Student: The target is the probable glycine cleavage system H protein: MSRVPDNLYYTKSHEWFLIENGVATVGITDYAQHQLTDIVYVDFPKNGEHKNKGETLLTIESVKSAEDVYSPVTGEIIEINRDLESKPELINEDPYKNWLVKIRLSNDNFDGMSGEEYKKYIGE

The starting minibinder is: MNVDAELEALLAEVLRLHREGRSEGEMVRALYGLLMRASENGVSEAEMERVVSRFFAFAAENGIPLDNEGIVKRAVREKAARQ

Computed backbone of the complex, before any changes:
Amino acid sequence: MSRVPDNLYYTKSHEWFLIENGVATVGITDYAQHQLTDIVYVDFPKNGEHKNKGETLLTIESVKSAEDVYSPVTGEIIEINRDLESKPELINEDPYKNWLVKIRLSNDNFDGMSGEEYKKYIGE
Amino acid sequence: MNVDAELEALLAEVLRLHREGRSEGEMVRALYGLLMRASENGVSEAEMERVVSRFFAFAAENGIPLDNEGIVKRAVREKAARQ
């Protein structure tokens, strides 16, 4: 069974996000990291890039595939998790500790699933 | 940077990791490490793609089941395009 914390928002494309003080912290779910298997590289955007909701933030590459990670919010990327530049496998260890980017919201127009809704969505 | 010497060292390490039962991810991450250092030292995209081709050919020659060559080559090309 995939771990699905109750305090986060989730997307159908398997991102999680947490909004605090106008900043969204974004990562991929435990379900997603299991599907990817060994993660070997994260192709990070640059700080300062603007992203609309639904746009590609970055690509995660694994031994199995390369998958796009989509922004759950509209805003500016203000931080990338530089630990993942050298140790991308940390995402496999704990995808909720090892966030990908932080985005300063341009607006409050976002929607996401609760943990309960996401569990139903992934059939768990 | 002596790319060929570093590649030979990497190939020997891959054989060791394989014999020890270590993961594919570990082997491919080692390749990415070499490619990032090569990029930092001005090694051309074409030479980095040759390194990738040699790495995956070596794995195949030694029965090591790695099949993400296309993914890695695309990453090399995309990184070069942004620089």

Tutor: Every structure and outcome here comes from prediction, and none from measurement.

Student: What does E24A do to the binder?

Tutor: It gives a poorer predicted binder, so the start remains the running best. E24, in helix 2, only grazes the target's V63, and the alanine variant cannot be placed reliably. Shortening the side chain may remove useful packing, though so light a contact explains little.

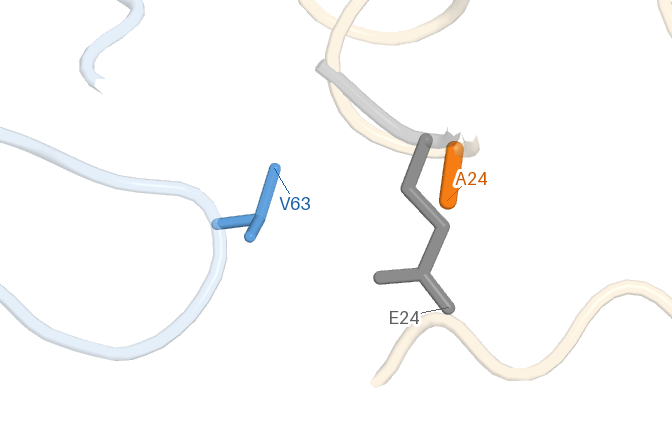
E24A overlaid on the earlier pose near target V63, with the old side chain gray, the new one orange and target residues blue. Throughout, dashed lines are the polar contacts of just the one model drawn; a bond that most other predictions lack is treated as absent in the text.

Student: What about A5E, in helix 1?

Tutor: The predicted effect is negative, and alanine stays. A5 has no consistent contact with the target, and the variant's binding position is uncertain, so contacts don't explain this result.

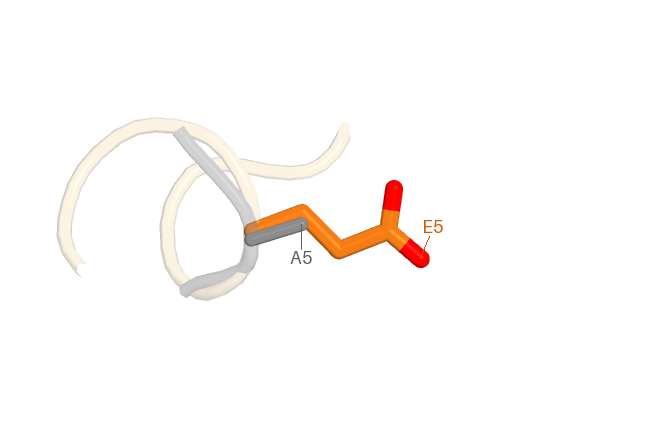
A5E overlaid on the earlier pose, with no target residue near enough to draw.

Student: And G25A, in helix 2?

Tutor: The modelled interaction gets stronger, making this the running best. Glycine makes a backbone hydrogen bond to the target's D38, whereas alanine rests against that residue. The added methyl group may improve the fit, and alanine also generally steadies a helix better than glycine does.

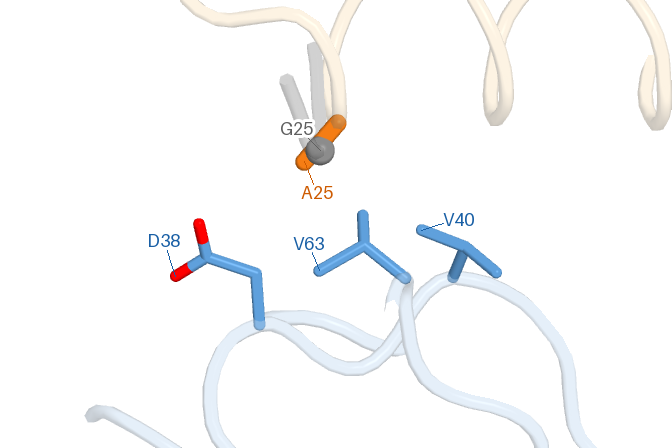
G25A beside target D38, V40 and V63.

Student: How does F58Y fare?

Tutor: The prediction is essentially unchanged, so F58 stays. Neither ring at this helix 3 position holds a contact with the target, which probably leaves the extra hydroxyl with no partner across the interface.

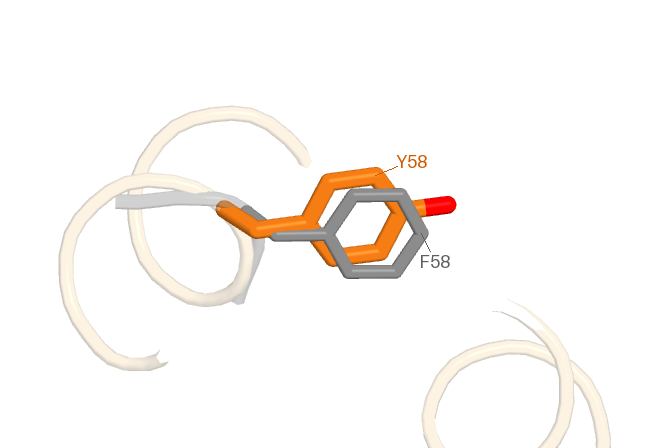
F58Y, with no target residue close enough to show.

Student: What happens with R29L?

Tutor: It is a far poorer predicted binder and is dropped. From helix 2, R29 forms a salt bridge with the target's E89, hydrogen-bonds to its I39 backbone and lies against V40 and E89. The leucine variant has no dependable pose. Leucine offers neither charge nor a side-chain hydrogen bond, so hydrophobic bulk alone seems insufficient here.

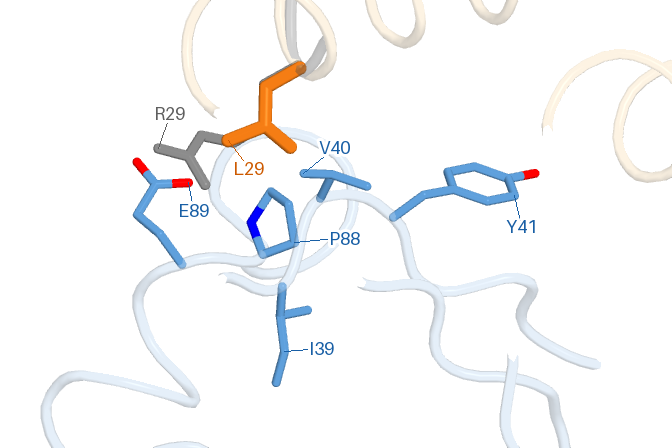
R29L overlaid on the earlier pose among target I39, V40, Y41, P88 and E89.

Student: What does A75I do in helix 4?

Tutor: The predicted effect is neutral, and A75 is retained. Alanine just brushes the target's Y41 and E61, while isoleucine packs against both. Elsewhere, the binder's Y32 gains packing and N68 a hydrogen bond with target E61, and binder K79 gains a salt bridge to target D43. These additions don't explain the flat outcome.

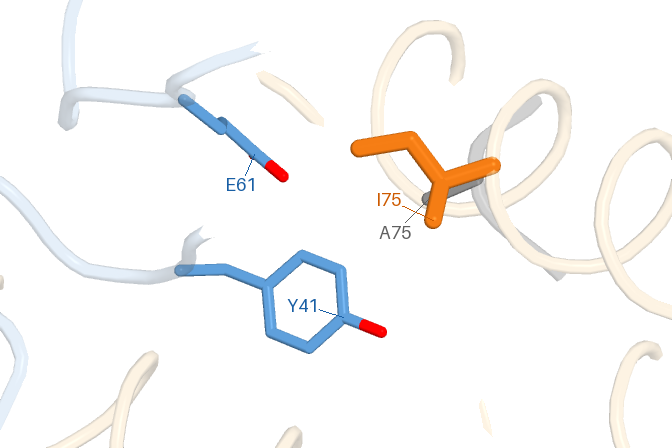
A75I next to target Y41 and E61.

Student: And R82Q, further along that helix?

Tutor: The modelled interaction gets much weaker, so arginine stays. R82 makes a salt bridge with the target's D43, and with glutamine no convincing complex emerges. Glutamine is polar but shorter and neutral, suggesting that charge, reach or both matter here.

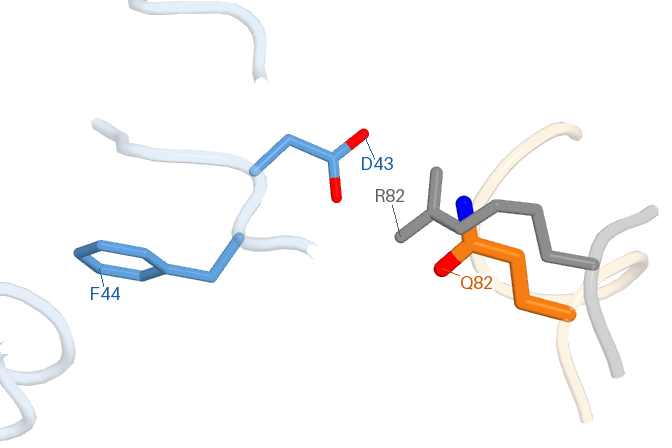
R82Q overlaid on the earlier pose near target D43 and F44.

Student: Where does Y32K lead?

Tutor: To a far poorer predicted binder, which is set aside. Y32, in helix 2, sits against the target's V40 and Y41 and hydrogen-bonds to its E61. The lysine variant cannot be positioned with confidence. Lysine could in principle pair with glutamate, but its thin, flexible chain probably cannot replace a broad ring on these strand residues.

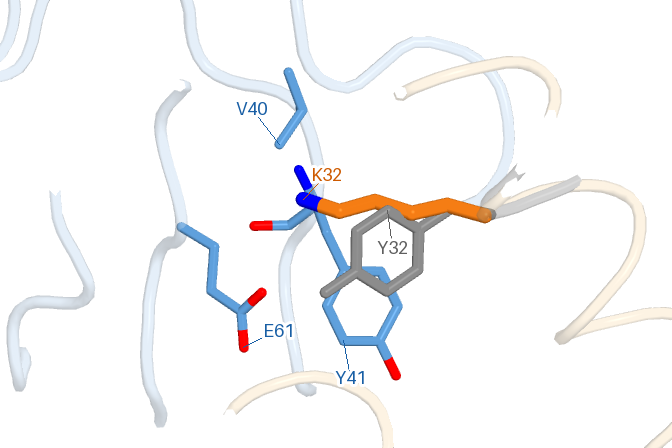
Y32K overlaid on the earlier pose by target V40, Y41 and E61.

Student: What about M36H, also in helix 2?

Tutor: This step has a negative predicted effect, and methionine is kept. M36 leans on the target's Y41, whereas histidine finds no lasting contact. The binder's N68 gains a hydrogen bond to the backbone of target V63, but that apparently doesn't make up for losing a flexible, nonpolar partner for the ring.

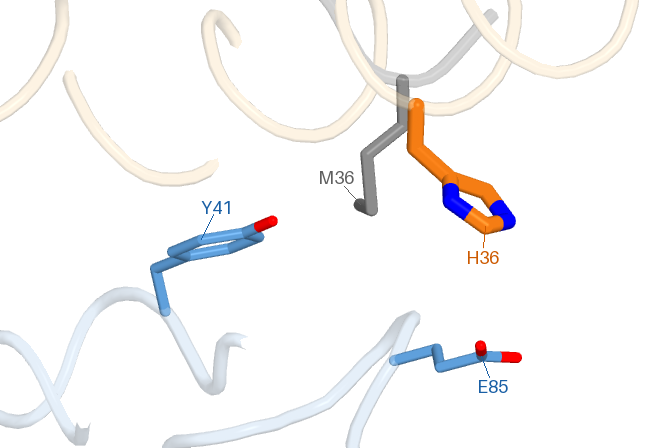
M36H beside target Y41 and E85.

Student: How does A25K compare with the running best?

Tutor: Its modelled interaction is much weaker, so A25 stays. Alanine fits against the target's D38, while the lysine variant has no trustworthy placement. Despite the nearby negative charge, there may be too little room for a long side chain.

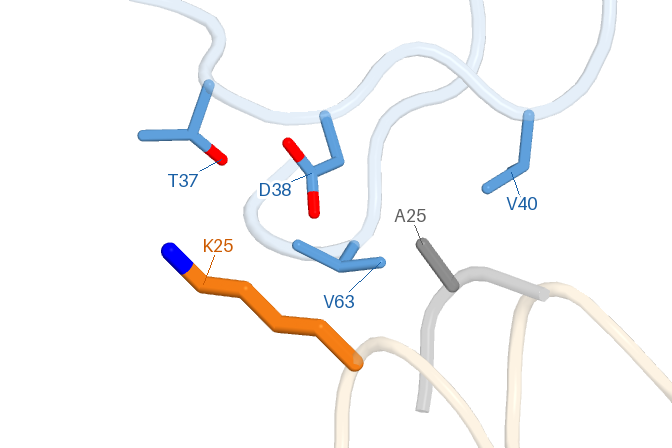
A25K among target T37, D38, V40 and V63.

Student: And A25F?

Tutor: The predicted effect is strongly negative too, and alanine again remains. Its packing against target D38 gives way to an uncertain pose. Since alanine outranks glycine, lysine and phenylalanine, the site seems to reward a methyl group but not much bulk, whether charged or aromatic.

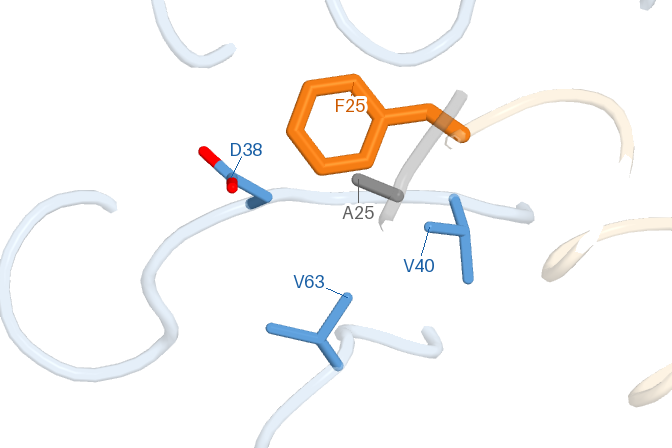
A25F near target D38, V40 and V63.

Student: What does the loop substitution D67L do?

Tutor: Predicted binding hardly moves, and D67 is kept. Aspartate skims the target's V63, and leucine makes no regular contact. The neighbouring binder residue N68 gains packing with V63 and a hydrogen bond to its backbone, without evident net benefit.

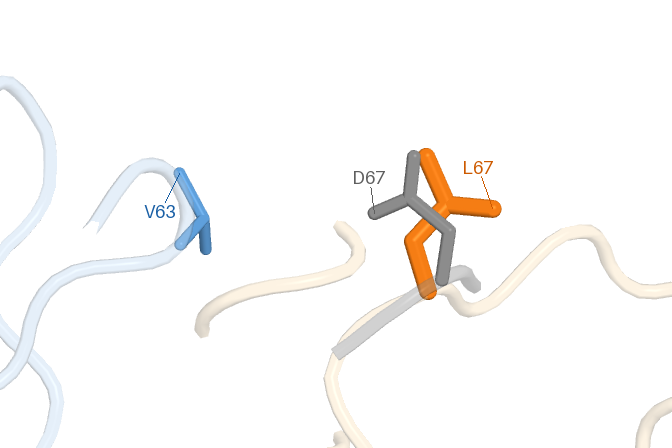
D67L with target V63.

Student: What comes of I71Q?

Tutor: A better predicted binder, which becomes the running best. In helix 4, isoleucine lies against the target's E61 and S65. Glutamine keeps the S65 packing and adds hydrogen bonds to E61 and the backbones of S62 and S65, so its amide seems better suited to this polar patch. The binder's K79 also gains a salt bridge to target D43, and binder E78 no longer sits close to that like charge.

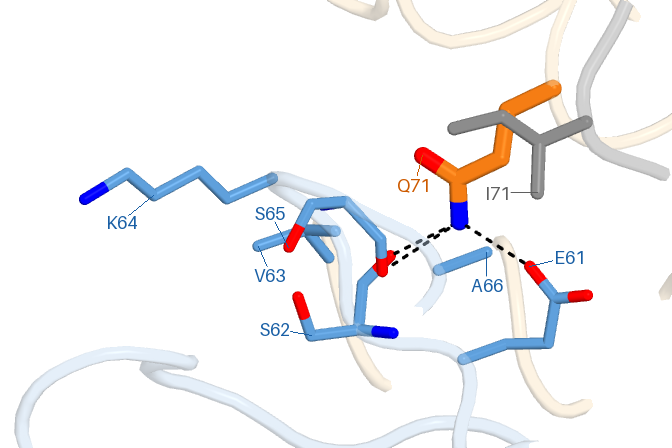
I71Q alongside the target stretch from E61 to A66.

Student: And V28L, back in helix 2?

Tutor: The modelled interaction gets much stronger, and the substitution is carried forward. Valine contacts the target's V40, while leucine reaches both V40 and V63. One extra carbon plausibly lets it span the two nonpolar side chains and bury more hydrophobic surface.

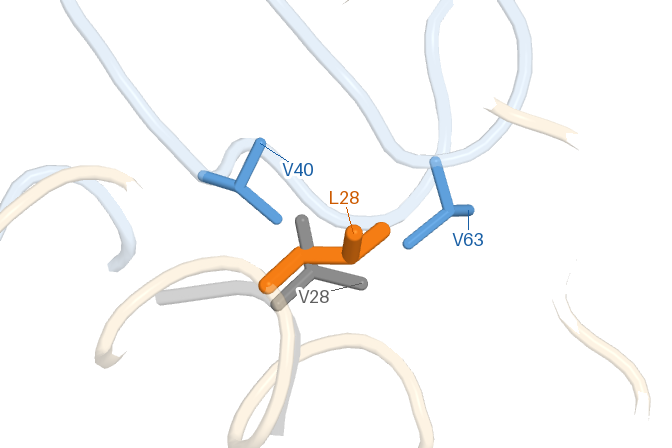
V28L with target V40 and V63.

Student: What is the effect of N68Q?

Tutor: The predicted effect is positive, so Q68 joins the running best. At this loop position, both amides hydrogen-bond to the backbone of the target's V63. Glutamine's length might ease the geometry, but the contacts themselves don't account for the difference.

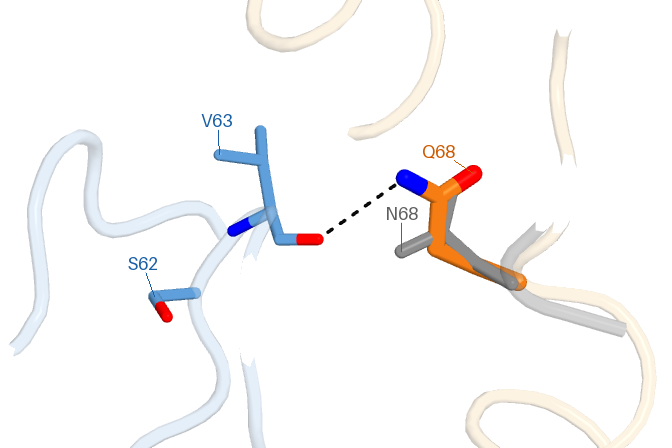
N68Q beside target S62 and V63.

Student: How about K79M?

Tutor: That variant is a far poorer predicted binder, so lysine stays. K79, in helix 4, forms a salt bridge with the target's D43, while methionine settles against target Y41 instead. The side chains are similar in size, which points to the lost charge as the likely cost.

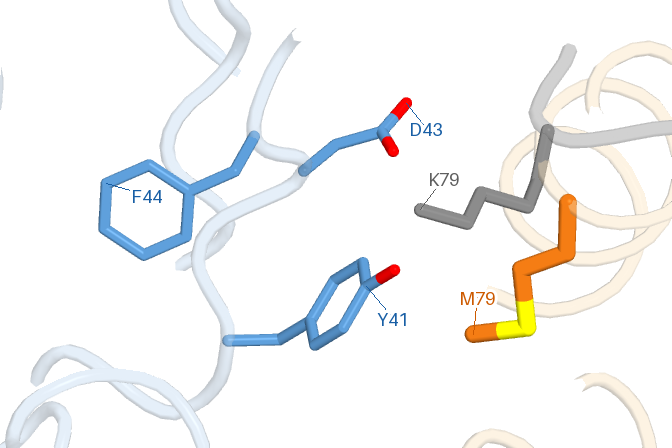
K79M near target Y41, D43 and F44.

Student: And E78D, next to it?

Tutor: The modelled interaction is about the same, and E78 remains. Glutamate sits near the target's E61, another negative charge, whereas the shorter aspartate has no persistent contact. Moving away brings no clear gain, so that repulsion may be minor.

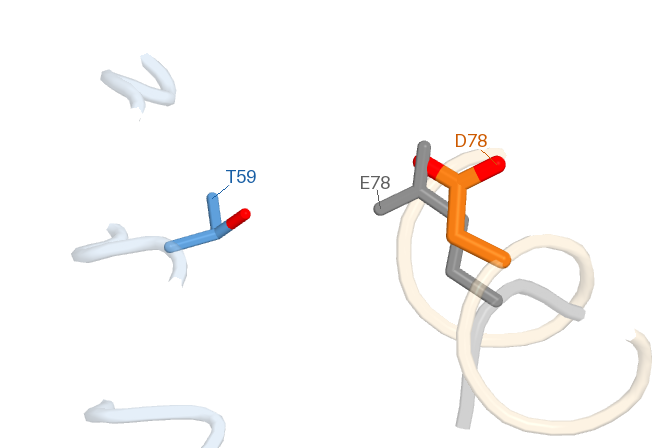
E78D with target T59.

Student: Which design comes out best overall?

Tutor: The one carrying G25A+V28L+N68Q+I71Q, a far better predicted binder than the start, with a confidently modelled interface: MNVDAELEALLAEVLRLHREGRSEAEMLRALYGLLMRASENGVSEAEMERVVSRFFAFAAENGIPLDQEGQVKRAVREKAARQ

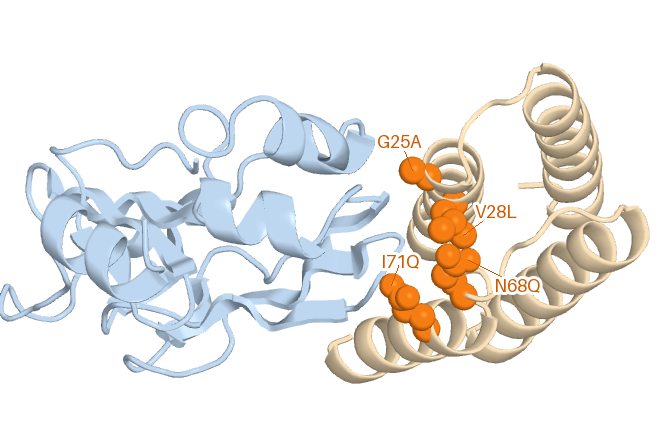
The final complex, with the target pale blue, the binder pale orange and side chains that differ from the start as orange spheres.

Student: So what does this target want from a binder?

Tutor: Along the binder's helix 2, the predictions favor well-sized packing groups: a small alanine at 25 against target D38, leucine at 28 spanning V40 and V63, tyrosine at 32 over V40, Y41 and E61, and methionine at 36 against Y41 and E85. Glutamate at 24, which packs against target V63 in the final design, is preferred to alanine.

They also favor glutamines at binder positions 68 and 71, hydrogen-bonding along the target's E61 to S65 stretch, and positive charges facing its acidic residues: binder R29 for target E89, and binder K79 and R82 for target D43.

The changes to avoid, by these predictions, are bulk at binder position 25, neutral replacements for those three positive charges, lysine at 32, histidine at 36 and, for unclear reasons, glutamate at 5. Extra contacts alone, as with isoleucine at 75, need not make a better predicted binder.